# Side-chain swaps in a minibinder against peptide chain release factor 2

The target is peptide chain release factor 2 from Gammaproteobacteria.

Target sequence: MNEISSEYSALAARVEELEFNKMFSQKADPNSAFLDIQAGSGGTEAQDWAEMLQRMYFRWAEAKDFSVEIIELSPGEVAGIKSVSMHIKGSYAYGWLRTETGVHRLVRKSPFDSGNRRHTSFASVFISPEIDDSIEVDLNPADIRIDTYRASGAGGQHVNKTDSAVRLTHEPTGTVVQCQNDRSQHKNKENAFKQLKSKLYELELQKQKEEQKVLEDSKSDIGWGSQIRSYVLDQSRIKDLRTNVETGNTQNVLDGDIDIFIRESLKKECSE

Starting binder: SERRRMLRQMLRRTKGNLAFFEFQLARAEEEASRGEAIGDDDAQIRRFLADNREIKKAQAAELEAQLAQ

Backbone model:
């Protein structure tokens, strides 16, 4: 009895570990996330929809024990929001949310319409990973070759300029800087080090931009249409258009119960 | 400075959003040009994507102007 129960628990834990590794295999999956919601320009109904989505994701994040910080909020003129940016902090927040990027469609009888007519509204959700863009450029002296030069007057005595010129070569990157703006070799060296540090900073920044572009391009290679989920509330139906997962529990979904949609979309992405 | 770092972070995210809208709009327009009917929502979705592209373009330009200071 106890031996069998212990083996079952060990197998269940192993299955959960394998499932987790399958769903969260991308490099940025362990990161915190930014979640951006945008209504189009237009009526109060679309702005209310964006606010409903903000609430849905906020409640989802709370249930996952993620912390949420509102970074930017643009309220609607009458009700709702035009846009919001939320920082969802926690391990694997990006991995959980990354397939939520897309257009979310609402269909309902609008409470903002005096005729209570059926409206279709859109909002976009965009998920991006928090990237450590703290760029620290620590110069290792062993990596830097220092050369001093005279720019002119090699045959002449007492040429006041240019014999204090300094050139730094960062051997690992091949980066070269020169400074001869000052009479003091010491000041030129100091300025050259500042230039080198700045140039290496720009190179690292460019590298991060290129890595982000590769990540964004991989998102753009979606085989599905831009609309990922349809929320038809007056027919009690929410359907994910990527996975065909469907539920009648519309209030539970809008209260943040969206794990089934997320898990199935992550699993489908892995099987393709 | 810290402010410049935050502006770069915001710009990176805004450009990511812009790229998404540009890609999806181009795809939707290509499907429309081939006469591929998709329900009554297709024109609404294309208009939505175009509007949001312009919003993100304006936001990116504002952030770039602030970074140029």
């Amino acid at each position: 009895m106890n031996e069998i129960s212990s083996e079952y628990s060990a197998l269940a834990a192993r299955v959960e570990e394998l499932e987790f590794n399958k769903m969260f295999s991308q490099k940025a999956d362990p990161n915190s996330a930014f979640l951006d919601i945008q209504a189009g320009s237009g009526g109060t109904e679309a702005q209310d929809w964006a606010e409903m989505l903000q609430r849905m994701y906020f409640r989802w994040a709370e249930a996952k024990d993620f912390s949420v910080e509102i970074i930017e909020l643009s309220p609607g003129e009458v009700a709702g929001i035009k846009s919001v940016s939320m920082h969802i902090k926690g391990s694997y927040a990006y991995g959980w949310l990354r397939t939520e990027t897309g257009v979310h469609r609402l269909v309902r009888k609008s409470p903002f319409d005096s005729g209570n007519r059926r409206h279709t509204s859109f909002a976009s959700v965009f998920i991006s990973p928090e990237i450590d863009d703290s760029i620290e450029v620590d110069l290792n002296p062993a990596d830097i070759r220092i050369d001093t030069y005279r720019a002119s007057g090699a045959g002449g005595q007492h040429v006041n300029k240019t014999d204090s010129a300094v050139r730094l070569t960062h051997e690992p990157t091949g980066t070269v800087v020169q400074c001869q703006n000052d009479r003091s070799q010491h000041k030129n060296k100091e300025n050259a080090f500042k230039q080198l540090k700045s140039k290496l900073y720009e190179l690292e920044l460019q590298k991060q931009k290129e890595e982000q572009k590769v990540l964004e391009d991989s998102k753009s290679d979606i085989g599905w249409g831009s609309q990922i989920r349809s929320y038809v509330l007056d027919q009690s139906r929410i359907k994910d258009l990527r996975t065909n997962v469907e539920t009648g529990n519309t209030q539970n979904v809008l209260d943040g119960d969206i794990d089934i949609f997320i898990r199935e979309s992550l699993k489908k992405e892995c099987s393709e | 400075s810290e402010r410049r770092r935050m502006l770069r972070q915001m710009l990176r995210r805004t450009k990511g959003n812009l790229a998404f809208f540009e890609f999806q709009l181009a795809r939707a327009e290509e499907e429309a040009s081939r006469g591929e009917a998709i329900g009554d929502d297709d024109a609404q979705i294309r208009r939505f994507l175009a509007d949001n592209r312009e919003i993100k373009k304006a936001q990116a330009a504002e952030l770039e102007a602030q970074l140029a200071q």

Every structure and binding outcome here is predicted by computation, not measured.

1. Following D41T, the modelled complex is about as stable as the starting one. On binder helix 2, D41 forms a salt bridge with target R105, whereas the uncharged threonine only grazes target R105 and F122. That charge pair appears dispensable in this setting. The starting binder remains the running best.

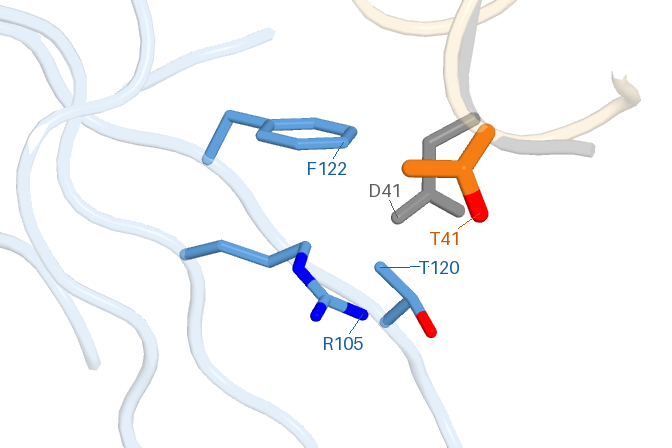
D41T beside target R105, T120 and F122, with the old side chain gray, the new one orange and target residues blue. Throughout, dashed lines are the polar contacts of just the one model drawn; the discussion ignores those that don't recur across predictions.

2. With the running best as the baseline, Q9Y plus N52H sharply lowers predicted affinity. Before the swaps, Q9 on binder helix 1 hydrogen-bonds to target D133, and N52 on helix 2 brushes target Q38, A39, G40 and S124. The new design cannot be placed reliably on the target, so contacts cannot explain the drop or assign it to either swap. Neither is kept.

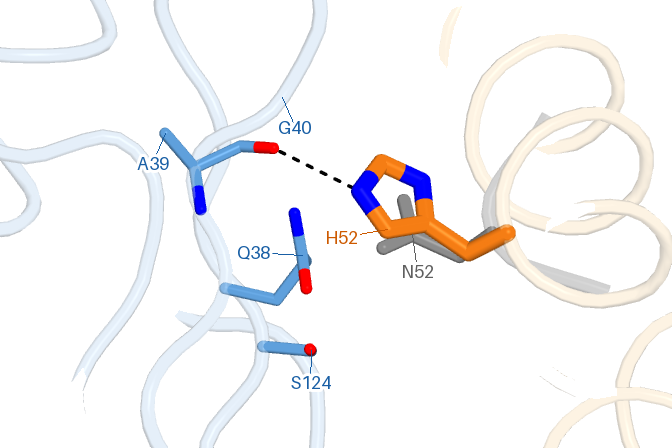
N52H near target Q38, A39, G40 and S124.

3. The design carrying K56R roughly matches the running best in predicted binding. K56, on binder helix 2, hydrogen-bonds to target Q38, while arginine only skims target Q38 and S124. Binder N17 also loses its hydrogen bond to target D36, and binder R12 its packing against target D133, at little apparent cost. Lysine stays.

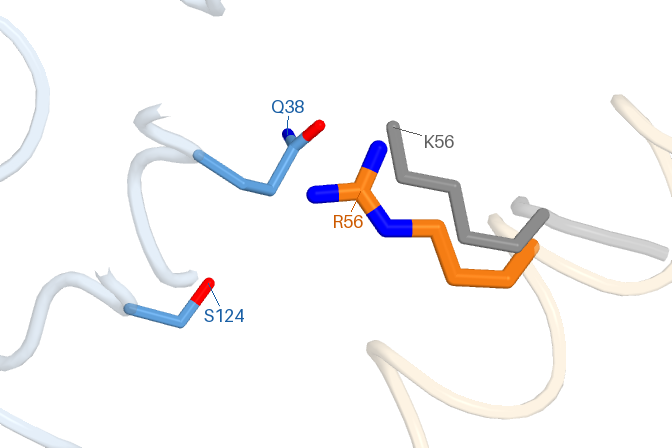
K56R with target Q38 and S124.

4. Consider N17H, which greatly improves computed binding. On binder helix 1, N17 hydrogen-bonds to target D36 and rests against target F126. Histidine does both and also packs against D36. Nearby, binder R13, F20 and F21 gain packing with target S128, V103 and F126, respectively. The ring plausibly supplies a broader surface while preserving the polar bond, helping the helix settle against the target's strands. This design becomes the running best.

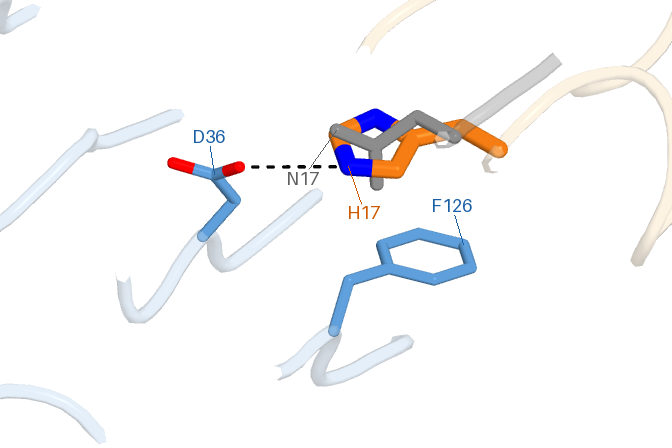
N17H with target D36 and F126.

5. Following R13V and R27M, both on binder helix 1, the complex is predicted to be much less stable. Valine retains the packing against target F34 and S128 but cannot replace arginine's salt bridge to target D36. Methionine gives up hydrogen bonds to the backbone of target G223 and W224 and finds no lasting partner. Binder Q9 and R12 gain contacts, but binder F20 loses target V103. This design alone cannot separate the two swaps, and both are dropped.

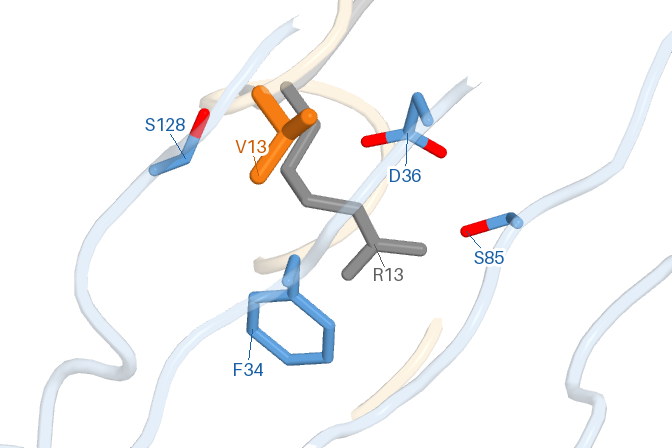
R13V among target F34, D36, S85 and S128.

6. Against the running best, which now contains H17, K56R lowers predicted affinity steeply. Here lysine hardly reaches target Q38, and arginine forms a hydrogen bond to it. Elsewhere, however, binder F20 loses its packing with target V103, and binder Q44 with target T120. Those losses may outweigh the local gain. Since the same swap is neutral in design 3, its effect seems to depend on the rest of the binder. Lysine stays.

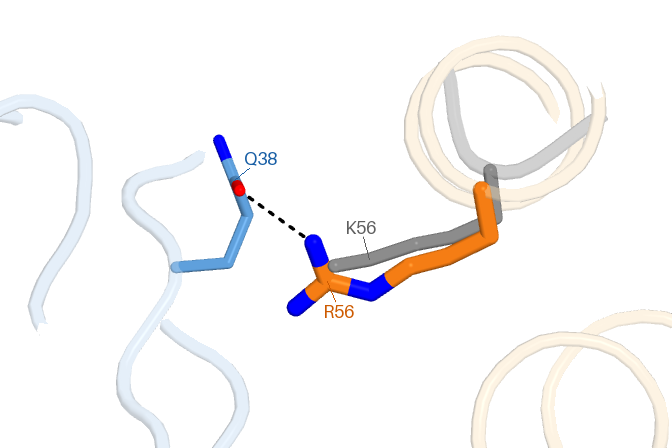
K56R beside target Q38.

7. The binder carrying R27A is expected to bind about as well as the running best. Alanine loses the hydrogen bonds to the target backbone at G223 and W224 and makes no stable contact of its own. Those bonds therefore look expendable, which points to R13V and its lost salt bridge as the likelier problem in design 5, although methionine could have a cost of its own. R27A is not carried forward.

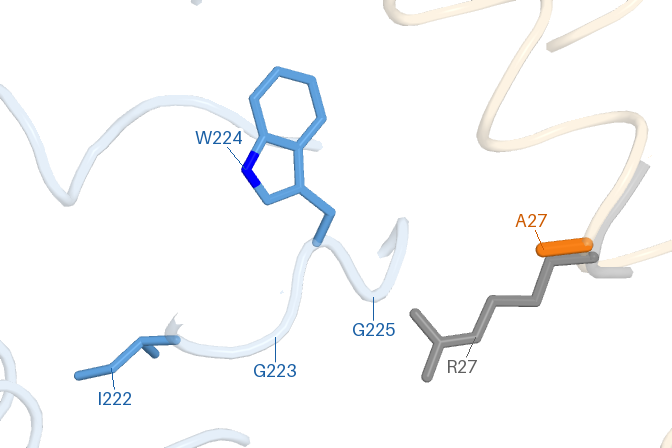
R27A alongside target I222, G223, W224 and G225.

8. Consider Q9F with F21R, a pair on binder helix 1 that makes modelled binding far worse. F9 lies against target F34 and D133 but lacks glutamine's hydrogen bond to D133. R21 trades aromatic packing on target S124 and F126 for a hydrogen bond to S124. Among other shifts, binder F20 leaves target G102 and V103 and meets target K219. A flexible, charged side chain may be a poor substitute for the ring at position 21, but either swap could be responsible. Both are discarded.

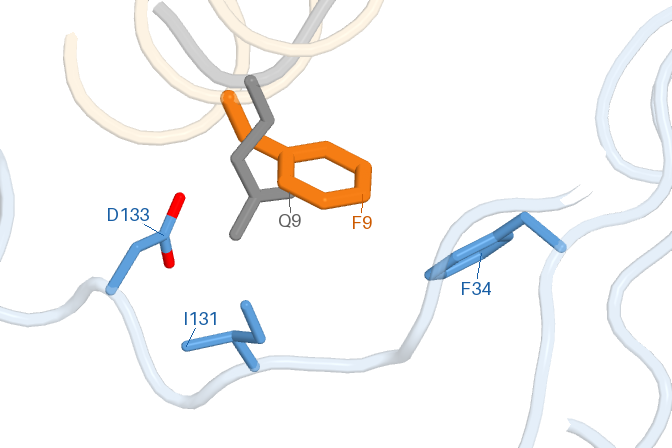
Q9F with target F34, I131 and D133.

9. Following I45V, the computed stability of the complex is essentially unchanged. Isoleucine on binder helix 2 sits against target F122. The smaller valine preserves that contact and also meets target Q227, suggesting that either branched hydrophobic side chain can cover the target's ring. The running best keeps I45.

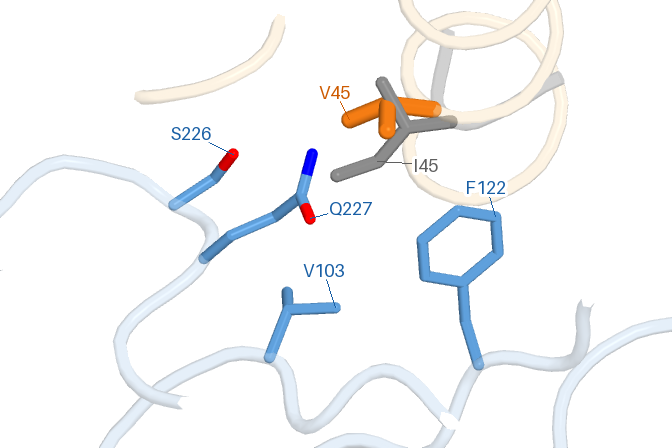
I45V near target V103, F122, S226 and Q227.

10. Relative to the running best, Q24H with I45F raises predicted affinity. On binder helix 1, Q24 hydrogen-bonds to the backbone of target S226 and packs against that residue. H24 bonds instead to the backbone of target W224 and lies along target G225 and S226. F45 extends isoleucine's contact with target F122 to target V103, S226 and Q227. Binder D41 also engages target T120, as binder Q44 loses its packing there. The rings may fill the space between the target's strands and loop more fully, though neither can be credited alone. Both enter the new running best.

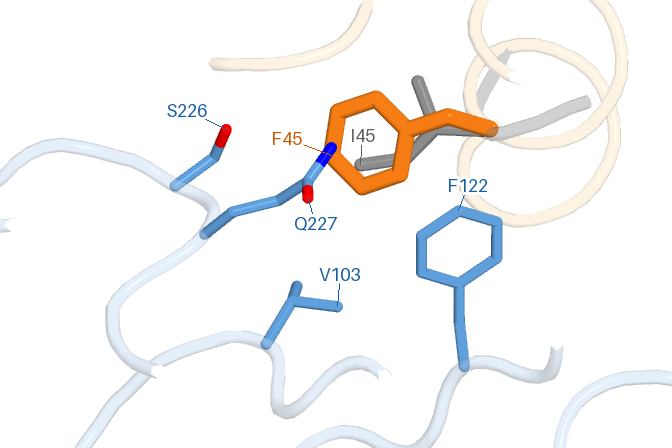
I45F among target V103, F122, S226 and Q227.

11. The design bearing D41E is on a par with the running best in modelled binding. Glutamate preserves aspartate's salt bridge to target R105 and hydrogen bond to target T120, and its longer chain adds packing against target F122. Either acid seems to fit, and the extra contact brings no clear benefit. D41 stays.

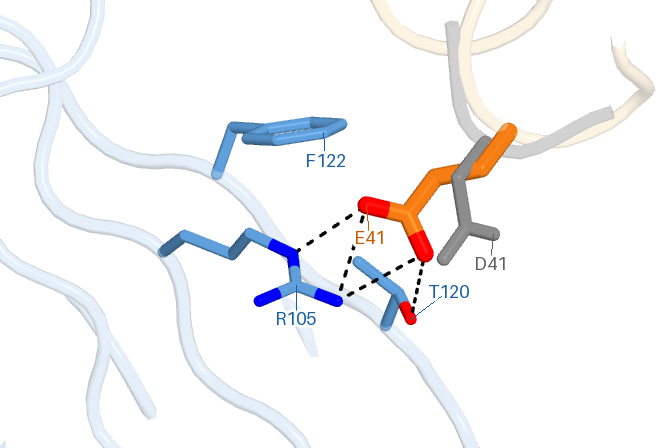
D41E with target R105, T120 and F122.

12. Consider Q59K, which leaves predicted binding about where it is. Glutamine on binder helix 2 makes only glancing contact with target Q38, whereas lysine forms a salt bridge with target E72. The cost of taking charged groups out of water may offset their attraction. The swap is not adopted.

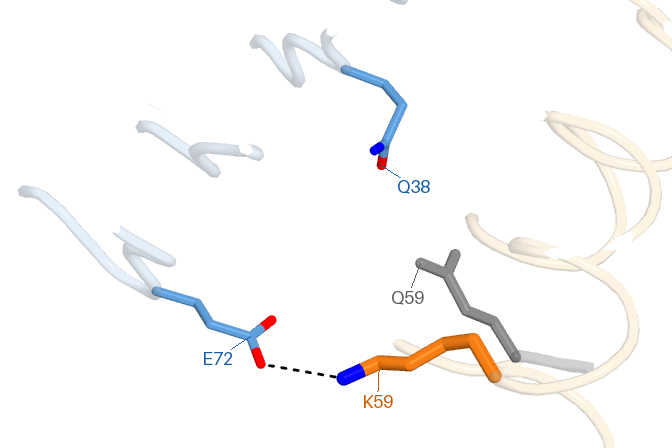
Q59K near target Q38 and E72.

13. Following R34N and F45L, the modelled complex is about equally stable. Position 34 on binder helix 1 has no persistent target contact with either side chain. L45 holds target F122 but gives up target V103, S226 and Q227. Meanwhile, binder F20 gains packing with target T101, and binder H24 a hydrogen bond to the backbone of target S226. These may compensate, and a ring at position 45 appears optional. The running best is unchanged.

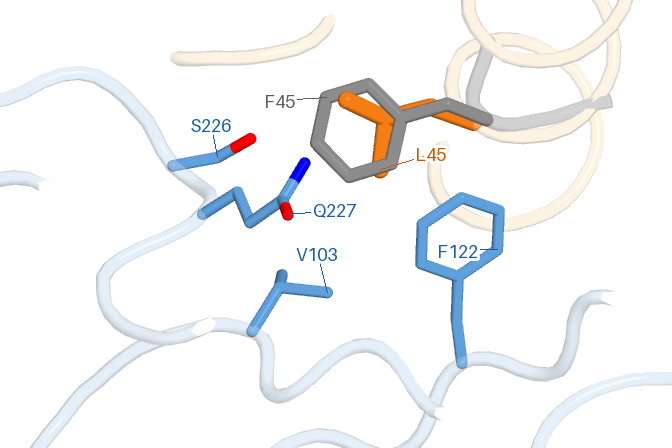
F45L beside target V103, F122, S226 and Q227.

14. Compared with the running best, D51L plus N52S keeps computed affinity near baseline. On binder helix 2, leucine replaces aspartate's hydrogen bond to target S41 with packing against the same residue. The short serine loses asparagine's faint contacts with target Q38, A39 and G40. This part of the interface seems tolerant of both changes, but neither is retained.

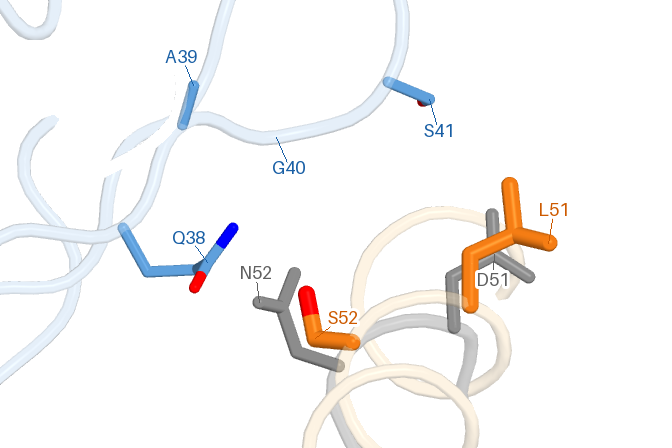
D51L and N52S with target Q38, A39, G40 and S41.

15. The binder carrying D41H and F45W falls far short of the running best in predicted binding. Histidine loses the salt bridge to target R105 and the hydrogen bond and packing with target T120, with nothing steady in their place. Tryptophan touches the same target residues as phenylalanine. Losing the acid may matter, yet D41T is tolerated in design 1, so the cause could instead be histidine's shape or tryptophan's bulk. Both swaps are dropped.

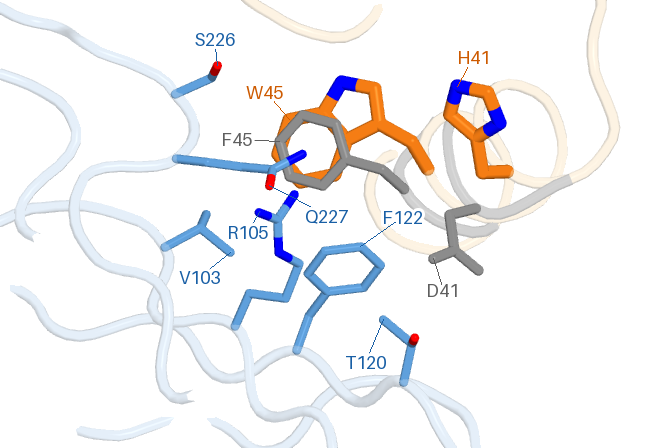
F45W and D41H among target V103, R105, T120, F122, S226 and Q227.

The overall best is design 10, which carries N17H, Q24H and I45F and is predicted to bind far better than the start.

Final binder: SERRRMLRQMLRRTKGHLAFFEFHLARAEEEASRGEAIGDDDAQFRRFLADNREIKKAQAAELEAQLAQ

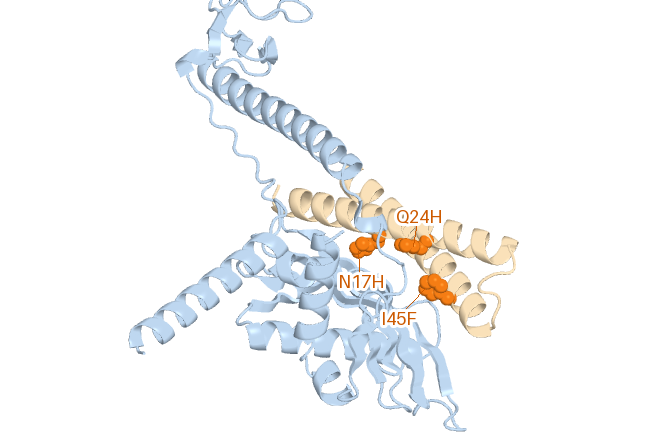
The whole final complex, with the target pale blue, the binder pale orange and the side chains changed by N17H, Q24H and I45F as orange spheres.

Against this target, the predictions favor a binder that covers the strands with rings and places polar partners around them. The clearest preference is histidine at binder position 17, which both bonds to target D36 and packs against target F126. Binder F20, F21 and F48 cover the patch around target V103, F122, S124 and F126. Binder H24 and a hydrophobic residue at 45, phenylalanine or apparently leucine, extend the interface toward the target's W224 loop. Around this core, binder R13 pairs with target D36, binder R5, Q9 and R12 engage target D133, and either acid at binder position 41 meets target R105.

The predictions disfavor K56R once H17 is present, along with the pairs Q9Y/N52H, R13V/R27M, Q9F/F21R and D41H/F45W. Several of these setbacks separate binder F20 from target V103, so preserving that central packing looks more valuable than adjusting outlying contacts at binder positions 27, 51 or 59.